A nanobody against a Pedobacter N-acetyltransferase

The target is an N-acetyltransferase from Pedobacter, or possibly one domain of it, and the binder is a nanobody (VHH).

Target sequence: MIEVRFENNIAPVAFNLYDGGSKIGEMIVEITDGNLKVYHTEIDENQEGKGYAKKLMDAMINHCRTESLKVIPLCTYVALQFKRHPDVYNDIWNKDIKPSF

Starting nanobody: QVQLQESGGGLVEAGGSLRLSCLGSGLFLRLIFTGWFRQAPGKEREFVASIFGIGGGTNYADSVKGRFTISRDNAKNTVYLQMSSLKPEDTAVYYCAGYLGLHEMVWGQGTQVTVSS

Predicted structure:
Amino acid sequence: MIEVRFENNIAPVAFNLYDGGSKIGEMIVEITDGNLKVYHTEIDENQEGKGYAKKLMDAMINHCRTESLKVIPLCTYVALQFKRHPDVYNDIWNKDIKPSF
Amino acid sequence: QVQLQESGGGLVEAGGSLRLSCLGSGLFLRLIFTGWFRQAPGKEREFVASIFGIGGGTNYADSVKGRFTISRDNAKNTVYLQMSSLKPEDTAVYYCAGYLGLHEMVWGQGTQVTVSS
Repeated sequence: MIEVRFENNIAPVAFNLYDGGSKIGEMIVEITDGNLKVYHTEIDENQEGKGYAKKLMDAMINHCRTESLKVIPLCTYVALQFKRHPDVYNDIWNKDIKPSF
Repeated sequence: QVQLQESGGGLVEAGGSLRLSCLGSGLFLRLIFTGWFRQAPGKEREFVASIFGIGGGTNYADSVKGRFTISRDNAKNTVYLQMSSLKPEDTAVYYCAGYLGLHEMVWGQGTQVTVSS
């Protein structure tokens, strides 16, 4: 069963993607001052191309909307999704803080 | 490939200070985070502090907050752990670790810190 868990009881804080008991992906984050910074998004090499990065993205976005957090995209995956789909993500994209990449 | 080498460990009296260094080589600047872990005899390895490559965000274990400071110098490929107000319970082997991604954690060989009363 494919599921995303938000795991904030150990460092680093992450949305983790599981296939049954196996962790196959992650989105590493930090939550401070009403913002969620996304540092890294990765899917296991043998699991790529199955839409799993989007599952992590959707879980993160739903969490941020529920908790009234703005997103700072410090990883290229999330930054690219925001740039490609501004009408979908404008409500939560913190554009006042620019990544240095 | 990333290789990590710790230095700066030693014997220090309680209340003293020590600065650990973690020198990186290879793909050091690609590490998502770099951090310090420690292992006392008979105990599990535990998290001490970390610093993210982008943005420089830091995290600390509750037991070291306010006493230890992690920092990084990208020009020198080095991460530092400044330890102050040292206690005997800080005695451990301190390991530098770097996270390259899912399933890719690299470790240094460790440096001994001994805090005497």

The site spans several strands and nearby loops. Numbering is sequential along each chain and follows no antibody scheme. From the binder's CDR1, Ile32 rests on target His40 and Phe33 on target Pro12. From CDR2, Phe52 covers target Ile28 and Tyr39, while Ile54 meets target Leu74. CDR3 brings Tyr99, Leu102 and His103 to a largely acidic stretch of the target that includes Glu26, Glu42 and Asp44.

All structures and changes in binding here come from prediction, not measurement. Each trial mutates the reference, the best design so far.

Trial 1. Combining p.Phe33Thr in CDR1 with p.His103Glu in CDR3 gives a far poorer predicted binder. The variant cannot be placed reliably, so its contacts are unknown. Losing the ring against target Pro12 may matter, as may replacing a hydrogen-bond partner of target Asp44 with an acid, but the two effects cannot be separated.

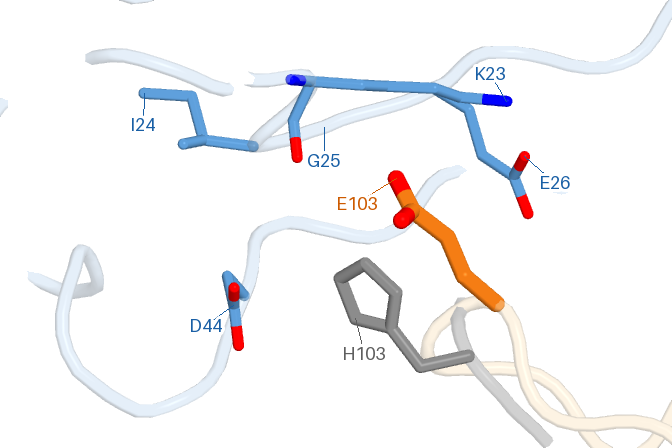
The p.His103Glu variant is laid onto the earlier pose, with the old side chain gray, the new one orange, and target residues including Lys23, Glu26 and Asp44 blue. These views use one predicted model apiece and draw its polar contacts as dashes; a bond that most other predictions lack is treated as absent in the text.

Trial 2. With p.Phe52Val in CDR2, predicted affinity is much lower. Phenylalanine spans target Ile28 and Tyr39, whereas valine reaches only Tyr39 and is probably too small for this hydrophobic patch. A new backbone hydrogen bond between binder Leu102 and target Glu26 does not compensate.

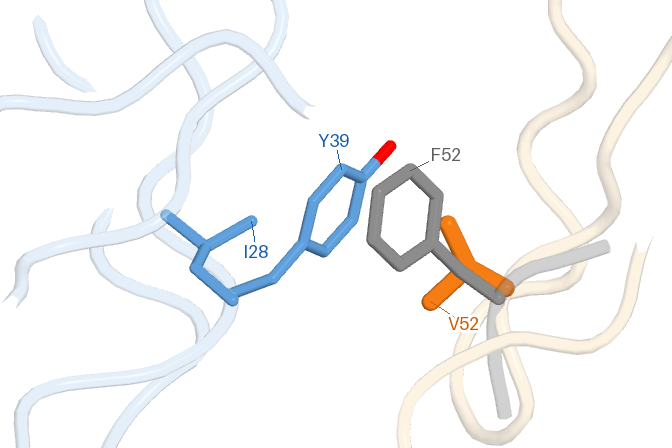
Mutation p.Phe52Val is shown with target Ile28 and Tyr39.

Trial 3. Together, p.Gly57Val in CDR2 and p.Tyr99Gln in CDR3 are predicted to weaken binding greatly. In the reference, Gly57 grazes target Glu30 and Tyr39, while Tyr99 hydrogen-bonds to target Glu26 and lies against both it and Ile28. No dependable complex emerges for the variant. Loss of the aromatic ring and crowding by valine are both plausible causes.

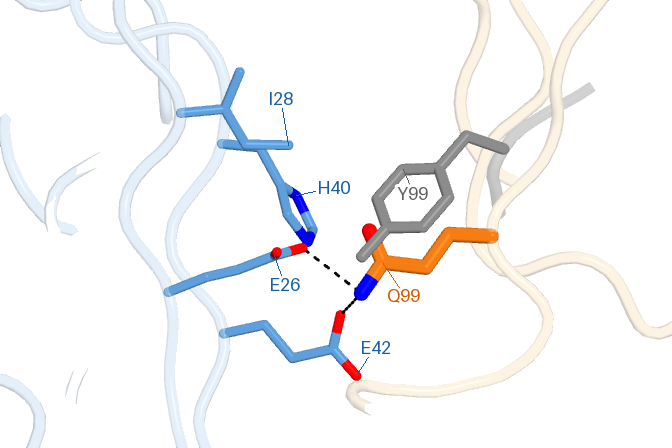
Mutation p.Tyr99Gln is shown among target Glu26, Ile28, His40 and Glu42.

Trial 4. The CDR2 pair p.Phe52Ile and p.Ile54Val is expected to hurt. Ile52 keeps target Tyr39 but misses Ile28, as valine did, and Val54 loses its hold on target Leu74. Although framework Phe47 gains contact with target Ala11, the smaller side chains appear to leave too much nonpolar surface uncovered.

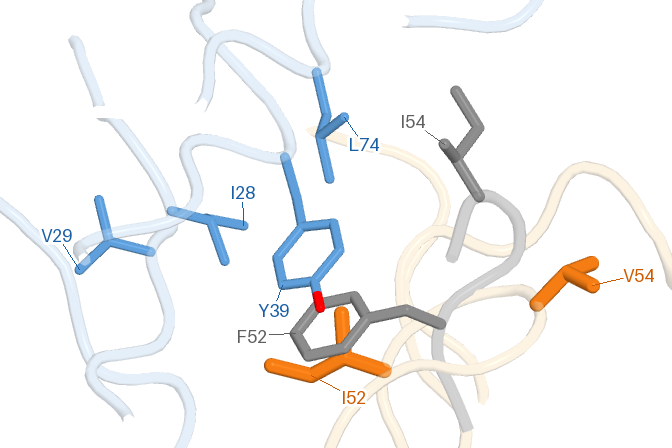
Mutations p.Phe52Ile and p.Ile54Val appear with target Ile28, Tyr39 and Leu74.

Trial 5. Introducing p.Gly55Asp in CDR2 gives a better predicted binder. Glycine has no stable contact, but aspartate forms a salt bridge with target Lys37 and both hydrogen-bonds to and leans on target Tyr39. A carboxylate plausibly suits this pairing of a positive charge and a hydrogen-bond donor. Binder Ile54 also gains target Tyr39, and Phe47 gains target Ala11. Asp55 is carried forward.

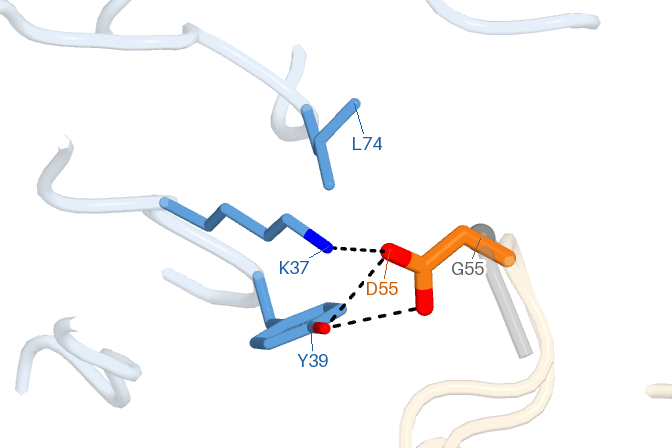
Mutation p.Gly55Asp is shown with target Lys37, Tyr39 and Leu74.

Trial 6. A variant with p.Ile32Glu in CDR1 and p.Phe52Leu in CDR2 is far inferior by the score. It puts a charge where isoleucine lay against target His40 and removes the ring covering target Ile28 and Tyr39. Either could be costly, but its placement is too uncertain to show new contacts.

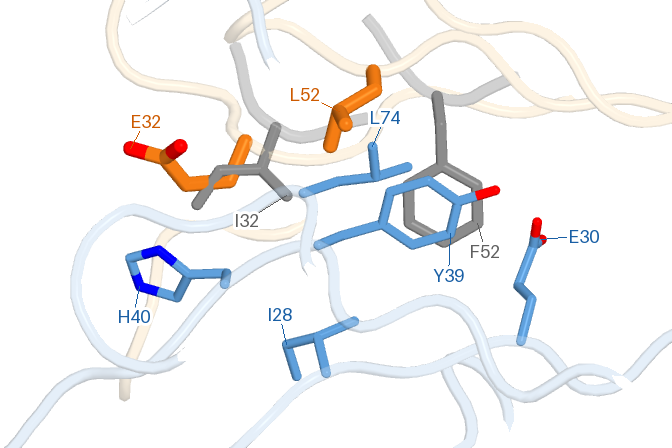
Mutations p.Phe52Leu and p.Ile32Glu appear with target Ile28, Tyr39 and His40.

Trial 7. With p.Phe33Met in CDR1 and p.Asp55Trp in CDR2, predicted affinity is far lower. Met33 still touches target Pro12. Trp55 lies against target Tyr39 and Leu74 but gives up the salt bridge and hydrogen bond. Binder Ile54 loses those same two target residues, suggesting that the bulky indole displaces it, and binder His103 loses its hydrogen bond to target Asp44. Methionine may share the blame.

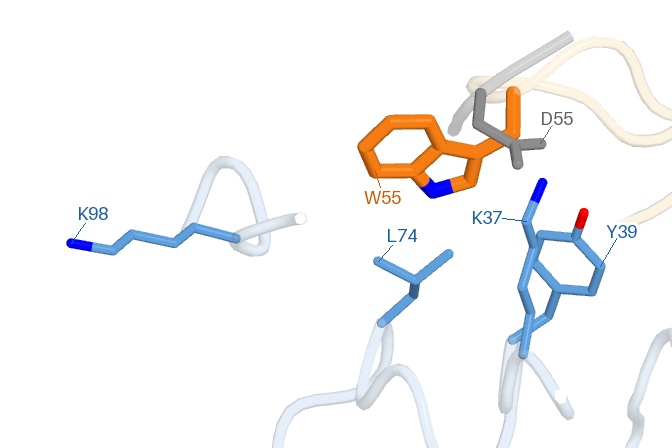
Mutation p.Asp55Trp is shown with target Lys37, Tyr39, Leu74 and Lys98.

Trial 8. The CDR2 mutation p.Phe52Arg is expected to hurt severely. Arginine keeps target Tyr39 and forms a salt bridge with target Glu30, but abandons Ile28. Binder Phe47 also leaves target Ala11, and His103 no longer bonds to target Asp44. The added ion pair seems a poor exchange for aromatic packing.

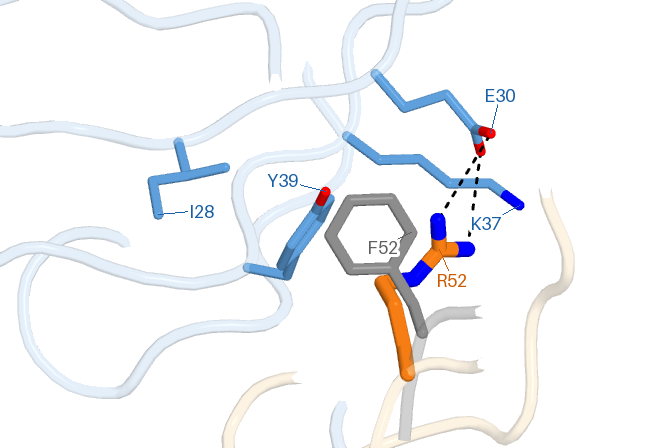
Mutation p.Phe52Arg is shown among target Ile28, Glu30, Lys37 and Tyr39.

Trial 9. In CDR3, p.His103Asp is predicted to strengthen binding. In the reference, histidine hydrogen-bonds to target Asp44 and the backbone of target Lys23. Aspartate instead lies against Lys23 and forms a salt bridge with it. This apparently outweighs both the nearby like charge of target Glu26 and several losses: binder Phe47 parts from target Ala11, and Leu102 gives up target Lys23 and a backbone hydrogen bond to target Glu42. Asp103 joins Asp55 in the reference.

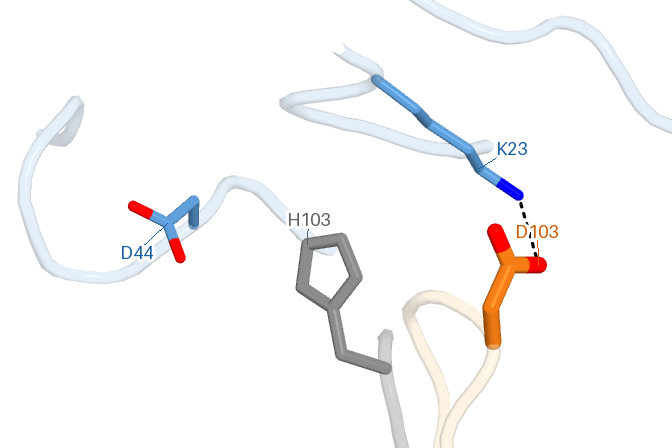
Mutation p.His103Asp appears with target Lys23 and Asp44.

Trial 10. Placing p.Gly101Pro in CDR3 gives a poorer predicted binder. Glycine only brushes target Glu26, His40 and Glu42, whereas proline settles on His40, and binder Phe52 and Asn59 gain target Glu30. These contacts do not explain the result; proline may restrict a backbone that needs glycine's freedom.

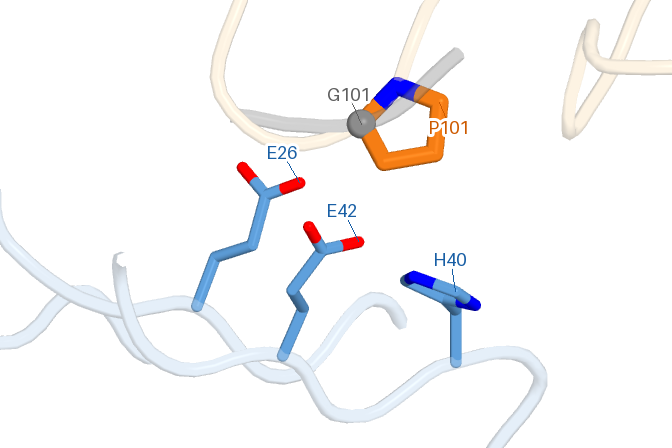
Mutation p.Gly101Pro is shown with target Glu26, His40 and Glu42.

Trial 11. With p.Leu102Ile in CDR3, predicted affinity is lower. Isoleucine retains target Gly25, Glu26 and Glu42, including the backbone hydrogen bond to Glu26, but misses Asp44. Branching nearer the backbone probably shortens its reach, and renewed contact between binder Phe47 and target Ala11 does not make up the difference.

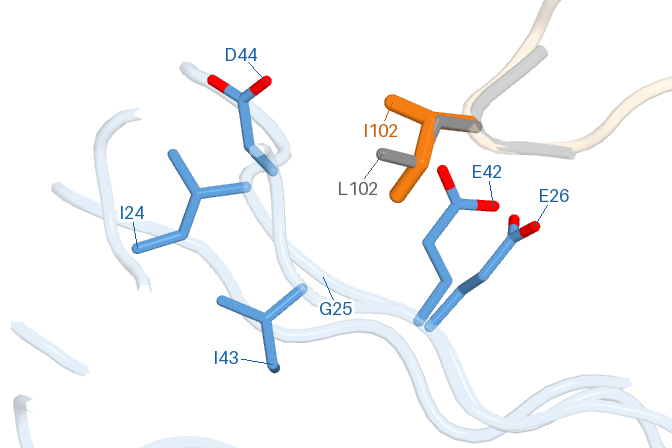
Mutation p.Leu102Ile appears with target Gly25, Glu26, Glu42 and Asp44.

Trial 12. Pairing p.Arg30Ser in CDR1 with p.Leu102Met in CDR3 is predicted to weaken binding sharply. Arg30 has no lasting target contact, while Leu102 sits among target Gly25, Glu26, Glu42 and Asp44. The variant has no trustworthy bound arrangement, so contacts cannot show which mutation is responsible.

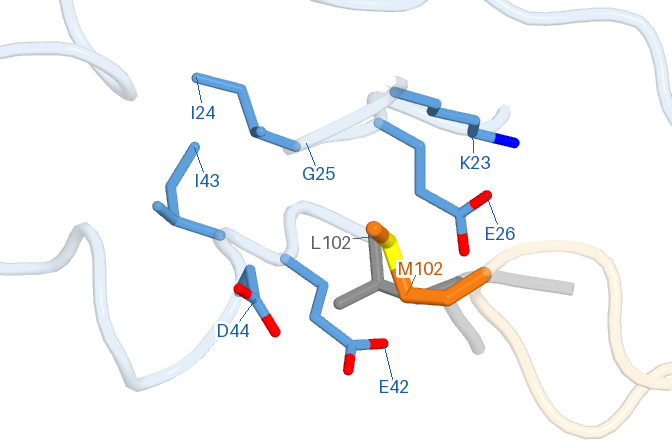
Mutation p.Leu102Met is shown with target Lys23, Glu26, Glu42 and Asp44.

Trial 13. Pairing p.Leu102Met with p.Met105Trp, both in CDR3, is expected to help. The long, flexible Met102 keeps leucine's contacts and adds target Lys23 and Ile24. Trp105 skims target Ala11 and Pro12, where Met105 had no stable contact, and binder Phe33 and Phe47 both gain Ala11. Either mutation may contribute, and both enter the reference. Since methionine is tolerated here, the previous trial may reflect an indirect role for binder Arg30.

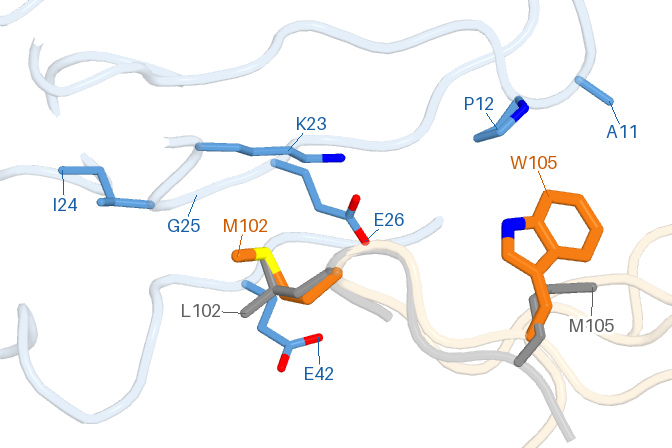
Mutations p.Leu102Met and p.Met105Trp appear with target Ala11, Pro12, Lys23, Ile24 and Glu26.

Trial 14. The CDR2 reversion p.Asp55Gly is inferior by the score. It removes the salt bridge to target Lys37, the hydrogen bond to Tyr39 and the packing against Tyr39 and Leu74. With no other contacts changing, this supports a direct contribution from Asp55, which stays.

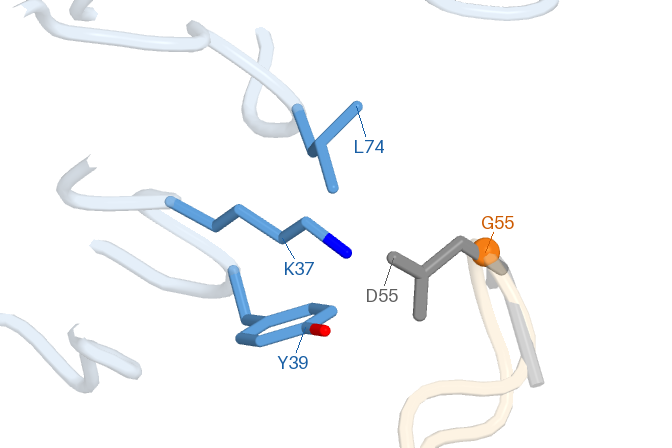
Mutation p.Asp55Gly is shown with target Lys37, Tyr39 and Leu74.

Trial 15. Combining p.Asp55Thr in CDR2 with p.Asp103Glu in CDR3 yields a poorer predicted binder. Threonine still touches and hydrogen-bonds to target Tyr39 but has no charge for Lys37 and misses Leu74. Glu103 preserves the salt bridge to target Lys23. Binder Phe52 loses target Ile28, and Ile54 loses target Leu74. The losses cluster in CDR2, which hints at threonine without isolating it.

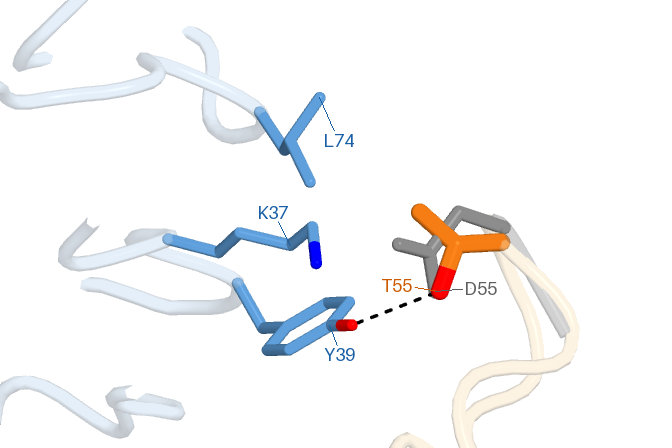
Mutation p.Asp55Thr appears with target Lys37, Tyr39 and Leu74.

Trial 16. In CDR3, p.Trp105Phe is predicted to weaken binding. The smaller ring grazes target Pro12 but no longer Ala11, and binder Phe33 also loses Ala11. Tryptophan may therefore matter partly by supporting Phe33, despite its own light contact.

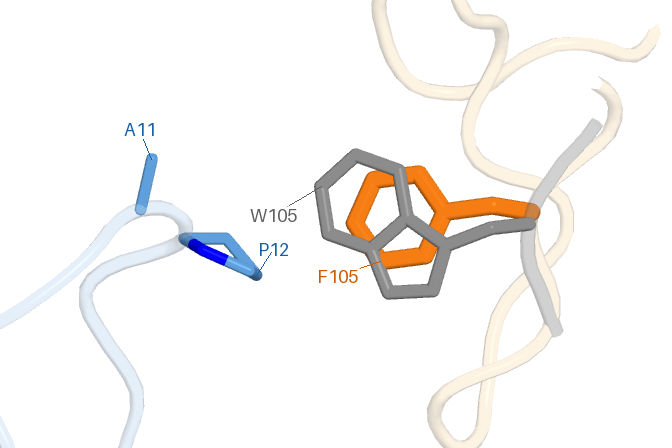
Mutation p.Trp105Phe is shown with target Ala11 and Pro12.

Trial 17. With p.Gly53Asn and p.Ile54Arg in CDR2, predicted affinity is essentially unchanged. Position 53 makes no steady contact in either form. Arg54 keeps target Leu74, hydrogen-bonds to its backbone and reaches target Tyr39 and Phe101. Binder Asn59 gains target Glu30 and Trp105 settles on target Pro12, while Phe33 loses target Ala11. The extra contacts bring no evident advantage, and the reference stands.

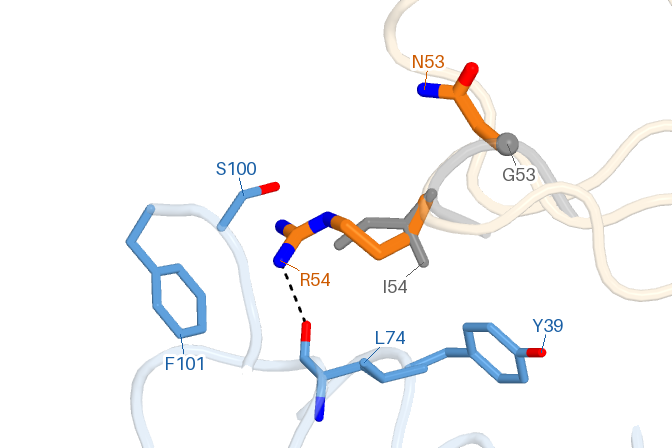
Mutations p.Ile54Arg and p.Gly53Asn appear with target Tyr39, Leu74, Ser100 and Phe101.

The best design is that of trial 13, carrying p.Gly55Asp, p.Leu102Met, p.His103Asp and p.Met105Trp. It is a far better predicted binder than the starting nanobody, and its interface is modelled with confidence.

Final nanobody: QVQLQESGGGLVEAGGSLRLSCLGSGLFLRLIFTGWFRQAPGKEREFVASIFGIDGGTNYADSVKGRFTISRDNAKNTVYLQMSSLKPEDTAVYYCAGYLGMDEWVWGQGTQVTVSS

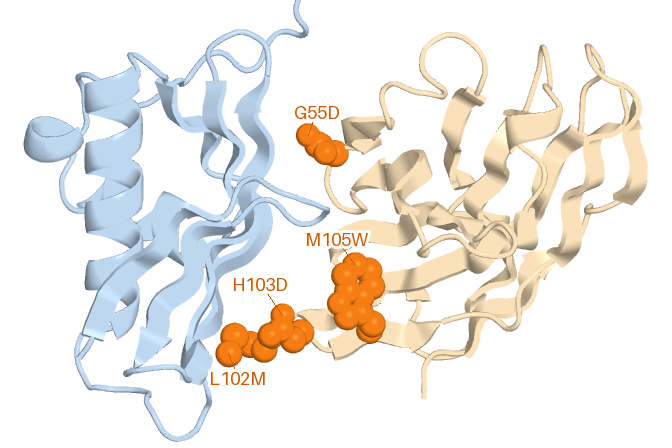
The final complex shows the target in pale blue and the binder in pale orange, with side chains that differ from the start as orange spheres.

Against this target, the predictions favor an aromatic center flanked by two salt bridges. Binder Phe52 covers target Ile28 and Tyr39, while Tyr99 lies across target Pro12, Glu26 and Ile28 and hydrogen-bonds to Glu26. Aspartates at binder positions 55 and 103 pair with target Lys37 and Lys23, respectively, and each is supported by a single-mutation trial.

Around these, the predictions favor nonpolar side chains with enough reach. Binder Met102 extends along target Lys23 to Glu26 and across to Glu42 and Asp44, although its predicted benefit is seen only together with Trp105. That tryptophan joins binder Phe33 and Phe47 around the target's Ala11 and Pro12 loop. Binder Ile32 and Ile54 cover target His40 and Leu74, and position 54 also tolerates arginine when accompanied by Asn53.

The changes to avoid in the binder are a smaller aliphatic or charged residue at 52, loss of the carboxylate at 55, proline at 101, isoleucine at 102 and a smaller ring at 105. Keeping Arg30, Ile32, Phe33, Gly57 and Tyr99 is also prudent, though the evidence for each comes only from paired mutations.